The target is a cyclic nucleotide-binding domain-containing protein from Butyrivibrio.

Target sequence: MTDKHTVITNLKGYEDGQVVFNEGDDSCCMYDVQKGKVGIFLNYGTDKQKKIAEIGAGRVFGEMGMVEGLPRSATAVSLSEFTVLAVITWETLSLYFKAKPSRVVQIMQHTSDRLRVTTKANSGLRASVEQTIEKIENGCSREDASKLLRKALENVEQAFAENK

Starting minibinder sequence: MLTKRFKKVYKFLVKAFAGMDNEELKAVLKVIKKEKKKRYKKLKELSDDEIVDVYDILLLQLYIDLIEYLKEKIKENRKKSQ

Here is the predicted structure of the unmutated complex.
């Protein structure tokens, strides 16, 4: 079914300033914010601390470490007097997406957003775009796809030329 | 095909879909198809002078790959029930 029903299987409450997880921790679950909000920080607790995102109700966080099998890349901290998070593990992941199919779209968008931040100067991006040119035909007209993909390739080539 | 990170998201989602029946798979498929159509429309509406975001193109490919997977999975499940 759609997002009409909430699966609430493992809820945890957090107070303002309480740490949900630290950078470097094992990534064994992801979270869906039920109430309140969470801040995502680099170098938390140091003079170089930087907040890089705020995640509010209806949003997922902590998924990329779980997806990639890597430690937490940042520290997550409650920013509300009372924050409620649903904890999603590998064992409950299928049930979660059965209950909330639209969260699939959110996870895909998060990947794109994070890729932009981490790979601007990626020397392999041109090859990836070229491979995508060949495969996107199923989703759009061939003429429109070719135009969009050539514009995308030109943007990549321009970006590399400017970085020389 | 896709960057290493997009491939990992693809595998993660496919693993999550493995326990779903066809009604549940169709619900996910409907959501993904709707979003793909919306994103493609936005890209198609860009004027010739506007910059195409390369990562939006790669994301569109991820949508296409998942749609193809879901359609094939639904088809396979129908054959098993026959």
């Amino acid at each position: 079914m759609t997002d009409k029903h909430t699966v609430i299987t493992n809820l945890k409450g957090y107070e303002d300033g309480q740490v949900v997880f630290n950078e470097g921790d094992d990534s064994c679950c992801m979270y869906d914010v039920q109430k309140g909000k969470v801040g995502i920080f680099l170098n938390y607790g140091t003079d170089k601390q930087k907040k890089i995102a705020e995640i509010g109700a209806g949003r997922v966080f902590g998924e990329m470490g779980m997806v990639e099998g890597l430690p937490r890349s940042a520290t997550a901290v409650s920013l509300s007097e009372f924050t409620v998070l649903a904890v999603i593990t590998w064992e409950t992941l299928s049930l979660y997406f059965k209950a909330k199919p639209s969260r699939v779209v959110q996870i895909m968008q998060h990947t794109s957003d994070r890729l932009r931040v981490t790979t601007k100067a990626n020397s392999g991006l041109r090859a990836s775009v070229e491979q995508t040119i060949e495969k996107i035909e199923n989703g759009c007209s061939r003429e429109d796809a070719s135009k969009l993909l050539r514009k995308a390739l030109e943007n990549v080539e321009q970006a590399f030329a400017e970085n020389k | 095909m896709l960057t290493k990170r997009f491939k990992k998201v693809y595998k993660f989602l496919v693993k999550a879909f493995a326990g779903m029946d066809n009604e549940e798979l169709k619900a996910v498929l409907k959501v993904i198809k709707k979003e793909k159509k919306k994103r493609y429309k936005k890209l198609k509406e860009l004027s010739d002078d506007e910059i195409v975001d390369v990562y939006d193109i790669l994301l569109l490919q991820l949508y296409i790959d998942l749609i193809e997977y879901l359609k094939e999975k639904i088809k396979e499940n129908r054959k098993k029930s026959q």

All structures and outcomes here are computational predictions, and none was measured in an assay.

## Mutant 1: Val9 and Phe12

The binder's first helix received p.Val9Tyr and p.Phe12Gly. Val9 had touched target Thr111, while Phe12 sat among target Met66, Val67, Trp90, Leu93 and Phe97. Predicted affinity fell sharply, and no reliable complex emerged. Glycine probably emptied that hydrophobic pocket, though tyrosine may also have crowded its neighbors. The starting design remained the template.

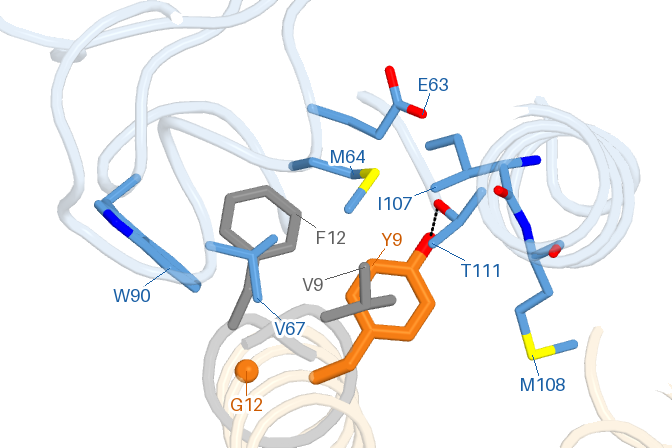
p.Val9Tyr and p.Phe12Gly near target Val67, Trp90 and Thr111, with old side chains gray, new ones orange and target residues blue. Dashes in these pictures mark polar contacts in a single prediction; the text counts only contacts that most of the models share.

## Mutant 2: Glu35

In helix 2, p.Glu35Asn replaced a glutamate resting against target Val105. The mutant was expected to be a stronger binder and became the template. Asn35 kept that contact, and binder Tyr55 gained one with target Ser112, although a few others disappeared. A neutral amide may be easier than a charge to bury beside valine.

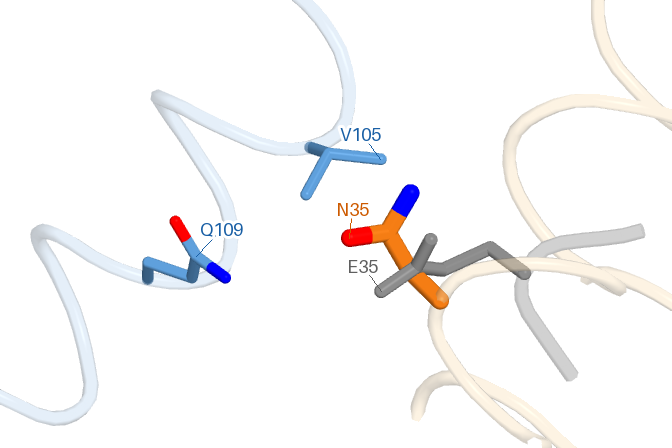
p.Glu35Asn with target Val105 and Gln109.

## Mutant 3: Lys15 and Val28

Here p.Lys15Arg changed a helix 1 residue lying on target Trp90, and p.Val28Pro a helix 2 residue that grazed target Pro101 and Val104. Predicted affinity hardly moved, so neither was kept. Arg15 stayed on Trp90, plausibly because both cationic side chains suit an aromatic ring, and Pro28 met Pro101.

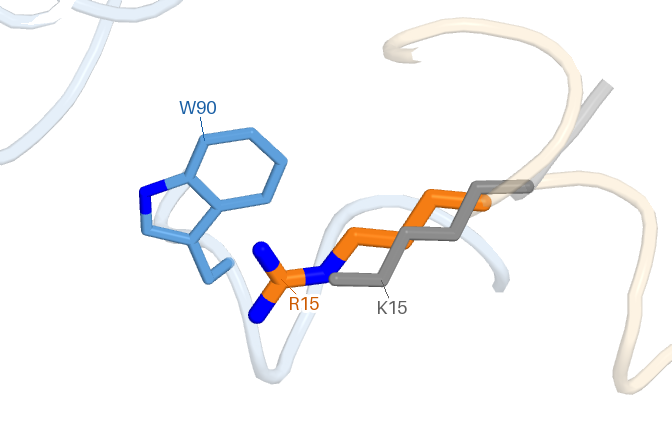
p.Lys15Arg beside target Trp90.

## Mutant 4: Ser47 and Tyr63

This mutant combined p.Ser47Asn, at a loop position without lasting target contact, and p.Tyr63Phe, where helix 3 met target Met108. The pair was computed to be neutral and was dropped. In a shifted pose, Asn47 still had no steady partner, while Phe63 reached both Val105 and Met108. The hydroxyl appeared dispensable.

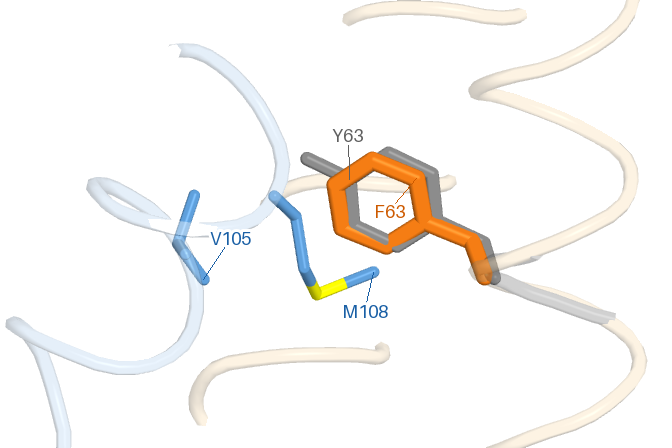
p.Tyr63Phe near target Val105 and Met108, with the old binder overlaid on the new pose.

## Mutant 5: Glu24 and Val31

Helix 2 took p.Glu24Arg and p.Val31Ile. Glu24 had formed a salt bridge with target Lys98, and Val31 had touched target Pro101. Together they were predicted to destabilize the complex severely. The binder moved, Arg24 lay against Lys98 without the bridge, and Ile31 added target Ser102. Charge repulsion or the extra bulk could have been responsible.

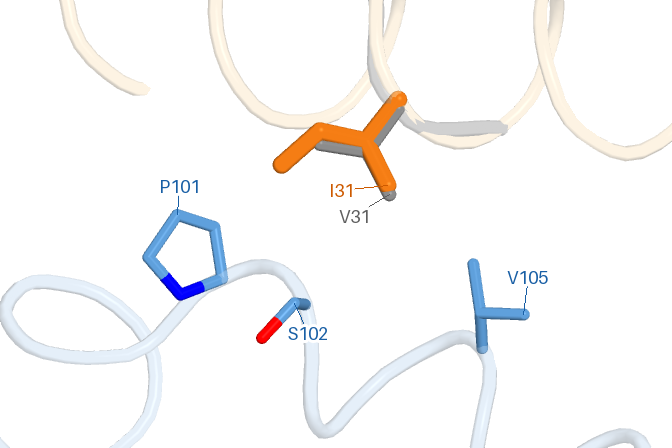
p.Val31Ile near target Pro101 and Ser102, with the old binder superimposed on the new pose.

## Mutant 6: Val31

Alone, p.Val31Ser altered the same helix 2 contact with target Pro101. Predicted affinity was far lower, and the binder could not be placed with confidence. Small, polar serine probably failed to cover the proline ring. Since isoleucine had also appeared in a losing pair, both size and hydrophobicity may matter here.

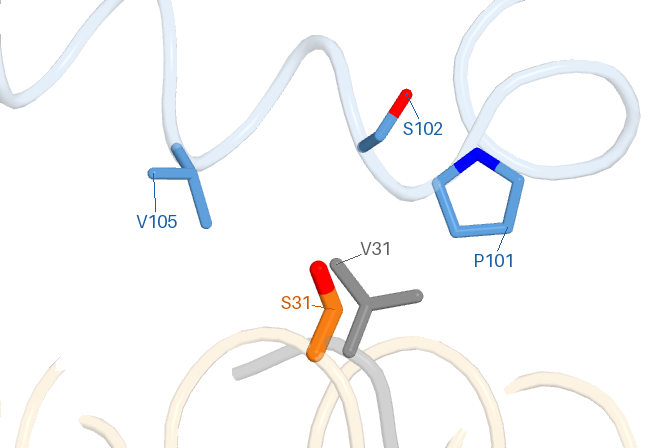
p.Val31Ser beside target Pro101, Ser102 and Val105.

## Mutant 7: Met20

In the loop after helix 1, p.Met20Ile replaced a residue spanning target Phe97 and Lys98. The result was expected to be a much weaker binder. Ile20 touched target Ser94 instead, the pose changed, and two salt bridges vanished: binder Glu24 to Lys98, and binder Asp56 to target Arg116. Branched isoleucine apparently lacked methionine's flexible reach.

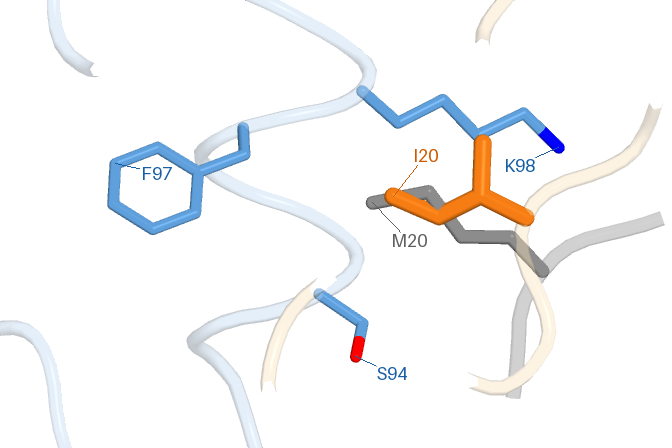
p.Met20Ile with target Ser94, Phe97 and Lys98.

## Mutant 8: Ala27

The mutation p.Ala27Phe enlarged a helix 2 residue that only brushed target Pro101. It was computed to be unfavorable. Phe27 packed against target Lys4 and Pro101, so the new contacts did not explain the decline.

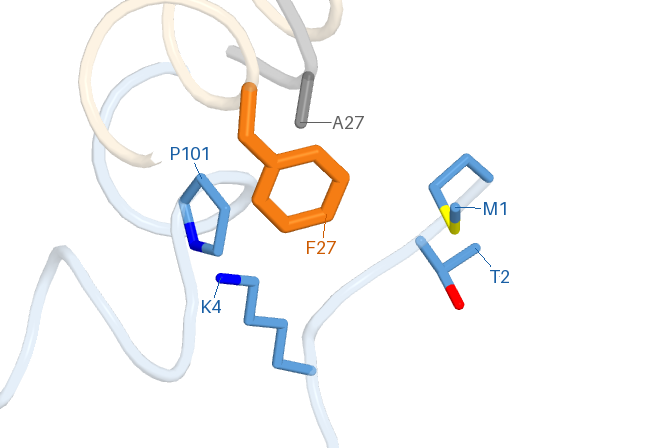
p.Ala27Phe near target Lys4 and Pro101.

## Mutant 9: Ala16 and Glu68

In helix 1, p.Ala16Val changed a residue that touched target Leu93 and Phe97 and made a backbone hydrogen bond to Ser94. Alongside it, p.Glu68Trp changed a binder helix 3 residue that skimmed target Arg142. Predicted affinity stayed level, leaving the template unchanged. Val16 kept alanine's contacts and Trp68 lay against Arg142, but the pose shifted and binder Phe12 and Leu13 lost Phe97. Gains and losses may have canceled.

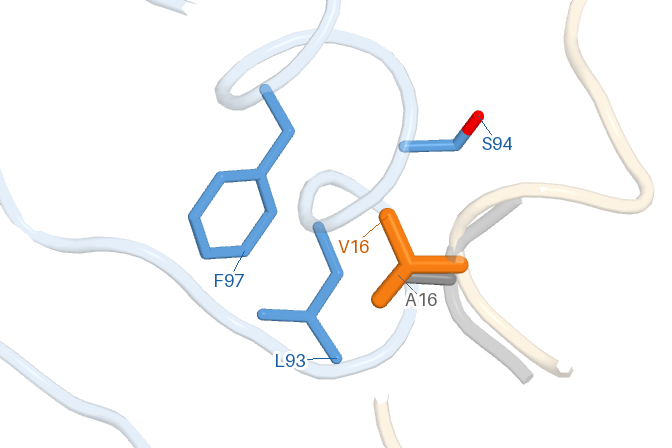
p.Ala16Val with target Leu93, Ser94 and Phe97.

## Mutant 10: Leu13 and Phe17

Next came p.Leu13Phe and p.Phe17Tyr in helix 1. Leu13 had nestled against target Phe97, Val104 and Met108, and Phe17 against Val104. Predicted affinity dropped steeply, with no dependable pose. This hydrophobic patch may have had no room for a larger residue, or no partner for a hydroxyl.

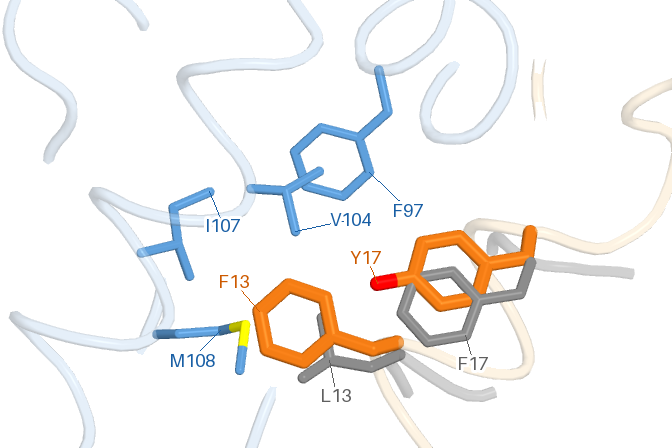
p.Leu13Phe and p.Phe17Tyr near target Phe97, Val104 and Met108.

## Mutant 11: Phe17 and Tyr55

This mutant paired p.Phe17Arg, at the same Val104 contact, with p.Tyr55Ser in helix 3. Tyr55 had covered target Ser112, Leu115, Arg116 and Val117 and hydrogen-bonded to the Leu115 backbone. The combination was computed to be highly unfavorable and gave no credible complex. Either burying a charge or removing the broad ring could account for that.

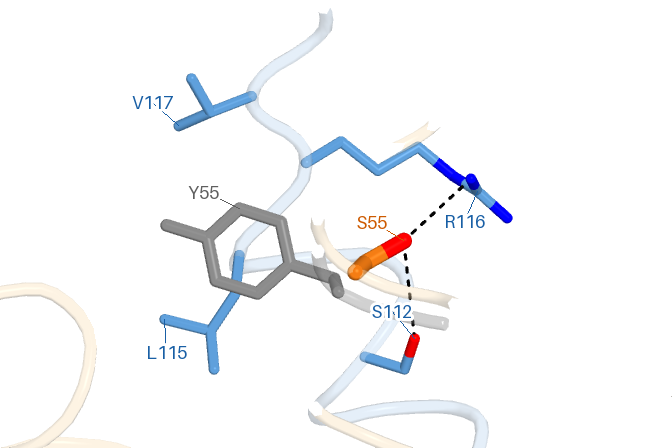
p.Tyr55Ser with target Ser112, Leu115, Arg116 and Val117.

## Mutant 12: Phe6 and Lys8

Early in helix 1, p.Phe6Leu replaced a contact with target Thr111 and Ser112, and p.Lys8Phe one with target Glu68. Predicted affinity was essentially unchanged, and neither was retained. Leu6 scarcely reached Thr111, while Phe8 stayed against Glu68. As the binder repositioned, its Phe12 gained target Met30 and Ile107, perhaps offsetting lost packing.

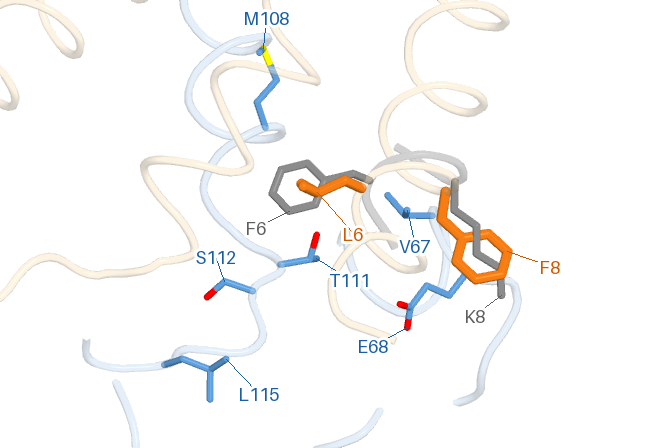
p.Phe6Leu and p.Lys8Phe near target Glu68, Thr111 and Ser112.

## Mutant 13: Phe12 and Lys15

In helix 1, p.Phe12His changed the residue filling the hydrophobic pocket, and p.Lys15Val the one lying on target Trp90. This mutant was expected to bind far more weakly, and its placement was uncertain. As with glycine earlier, the pocket probably missed a large nonpolar ring, although neither test separated position 12 from its partner mutation.

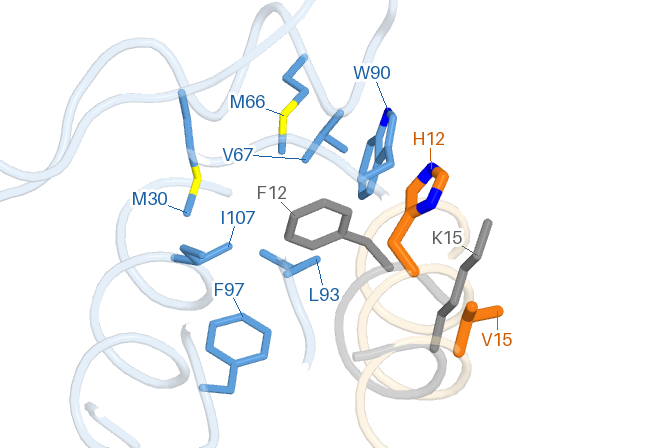
p.Phe12His and p.Lys15Val near target Met66, Trp90 and Phe97.

## Mutant 14: Glu24 and Tyr63

Here p.Glu24Gly removed the helix 2 side chain bridging to target Lys98, while p.Tyr63Phe returned at the Met108 contact. Predicted affinity rose greatly, making this the template. Gly24 had little contact with Lys98, but binder Asp21 took over the salt bridge and Glu23 moved against the lysine. Phe63 again added Val105. Its earlier neutral showing hinted that glycine helped the neighboring loop settle, but neither mutation was tested alone.

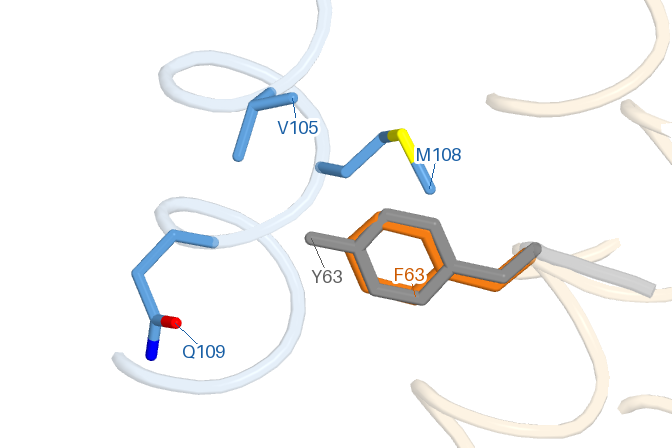
p.Tyr63Phe with target Val105, Met108 and Gln109.

## Mutant 15: Val9 and Lys15

Helix 1 received p.Val9Thr, facing target Thr111, and p.Lys15Arg, facing target Trp90. The pair was predicted to stabilize the complex, and both entered the template. Thr9 kept its packing and added a hydrogen bond to Thr111, while Arg15 remained on Trp90. Threonine offers a hydroxyl at about valine's size, a plausible advantage, though arginine may have contributed.

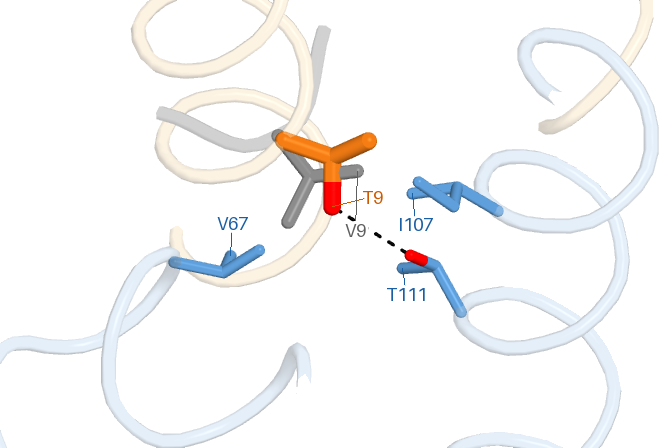
p.Val9Thr near target Val67, Ile107 and Thr111.

## Mutant 16: Leu58

In helix 3, p.Leu58Ile altered a contact with target Leu153. Predicted affinity was lower. Ile58 held no consistent target contact, suggesting that branching closer to the backbone cost the reach leucine had provided.

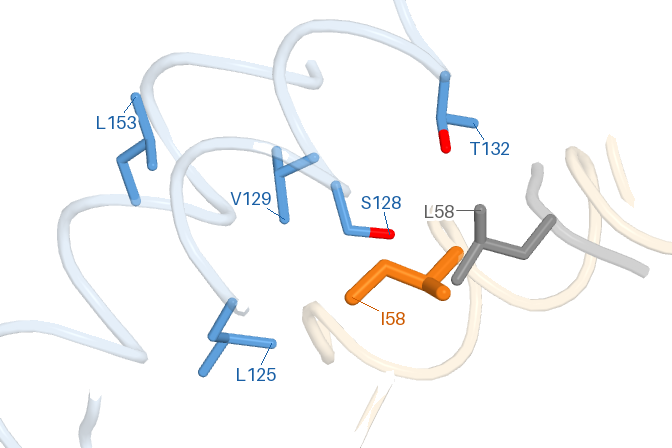
p.Leu58Ile near target Leu125, Val129 and Leu153.

## Mutant 17: Val28 and Val31

The mutations p.Val28Phe and p.Val31Ile enlarged two helix 2 residues touching target Pro101. Predicted affinity fell a long way. Ile31 stayed on Pro101 and Phe28 spread onto target Phe97 and Val104, but binder Met20 lost Ser94 and Phe97, and Asp21 lost its bridge to Lys98. The added bulk may have pried the loop away.

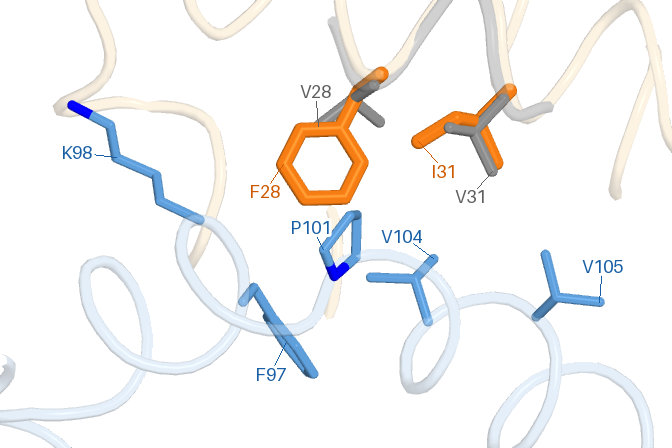
p.Val28Phe and p.Val31Ile near target Phe97, Pro101 and Val104, with the old binder overlaid on the new pose.

## Mutant 18: Val54

At the start of helix 3, p.Val54Tyr replaced a contact with target Val129. The change was computed to make little difference and was not kept. Tyr54 reached target Leu125 and Val156 instead, while binder Leu59 lost target Ser112, apparently an even trade.

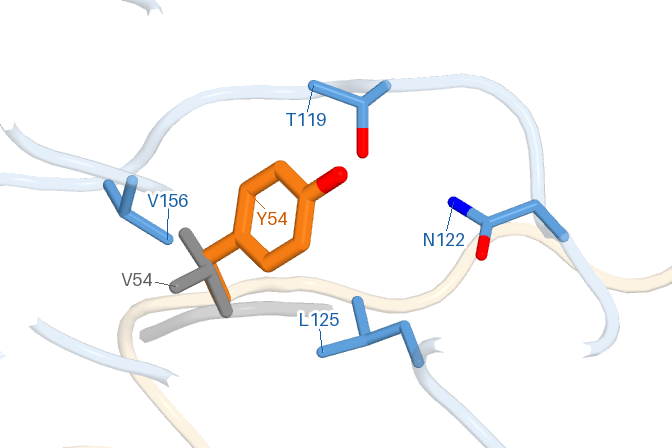
p.Val54Tyr near target Leu125 and Val156.

## The final template

Mutant 15 was the best overall, carrying p.Val9Thr, p.Lys15Arg, p.Glu24Gly, p.Glu35Asn and p.Tyr63Phe. Its interface was confidently modelled, and its predicted affinity was far higher than the starting design's.

Final sequence: MLTKRFKKTYKFLVRAFAGMDNEGLKAVLKVIKKNKKKRYKKLKELSDDEIVDVYDILLLQLFIDLIEYLKEKIKENRKKSQ

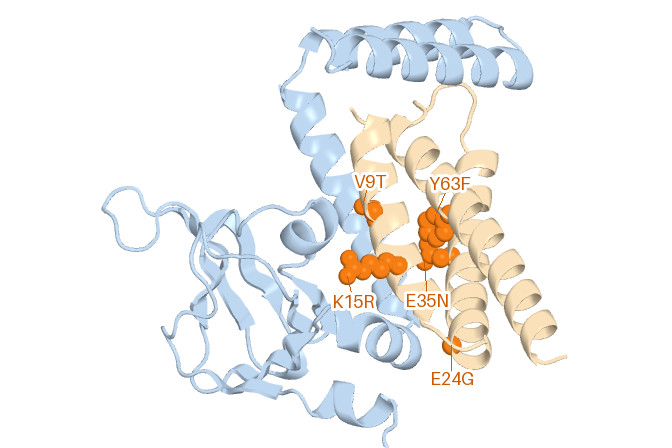
The final complex, with the target pale blue, the binder pale orange and side chains that differ from the start as orange spheres.

The predictions favored a closely fitted hydrophobic core: binder Phe12 in the pocket by target Trp90 and Phe97, Leu13 and Phe17 on Val104, Phe63 on Val105 and Met108, and Tyr55 along Leu115 and Arg116. That evidence came from paired mutations. Single mutations supported flexible Met20, nonpolar Val31, leucine at 58, small Ala27 and neutral Asn35.

Around the core, the favored design placed a small hydroxyl at 9 for target Thr111, arginine at 15 on Trp90, glycine at 24, and acidic residues toward target Lys98 (Asp21, Glu23) and Arg116 (Asp53, Asp56). The predictions argued against shrinking the aromatic anchors or making them polar, adding bulk around target Pro101, and introducing early side-chain branching at 20 or 58.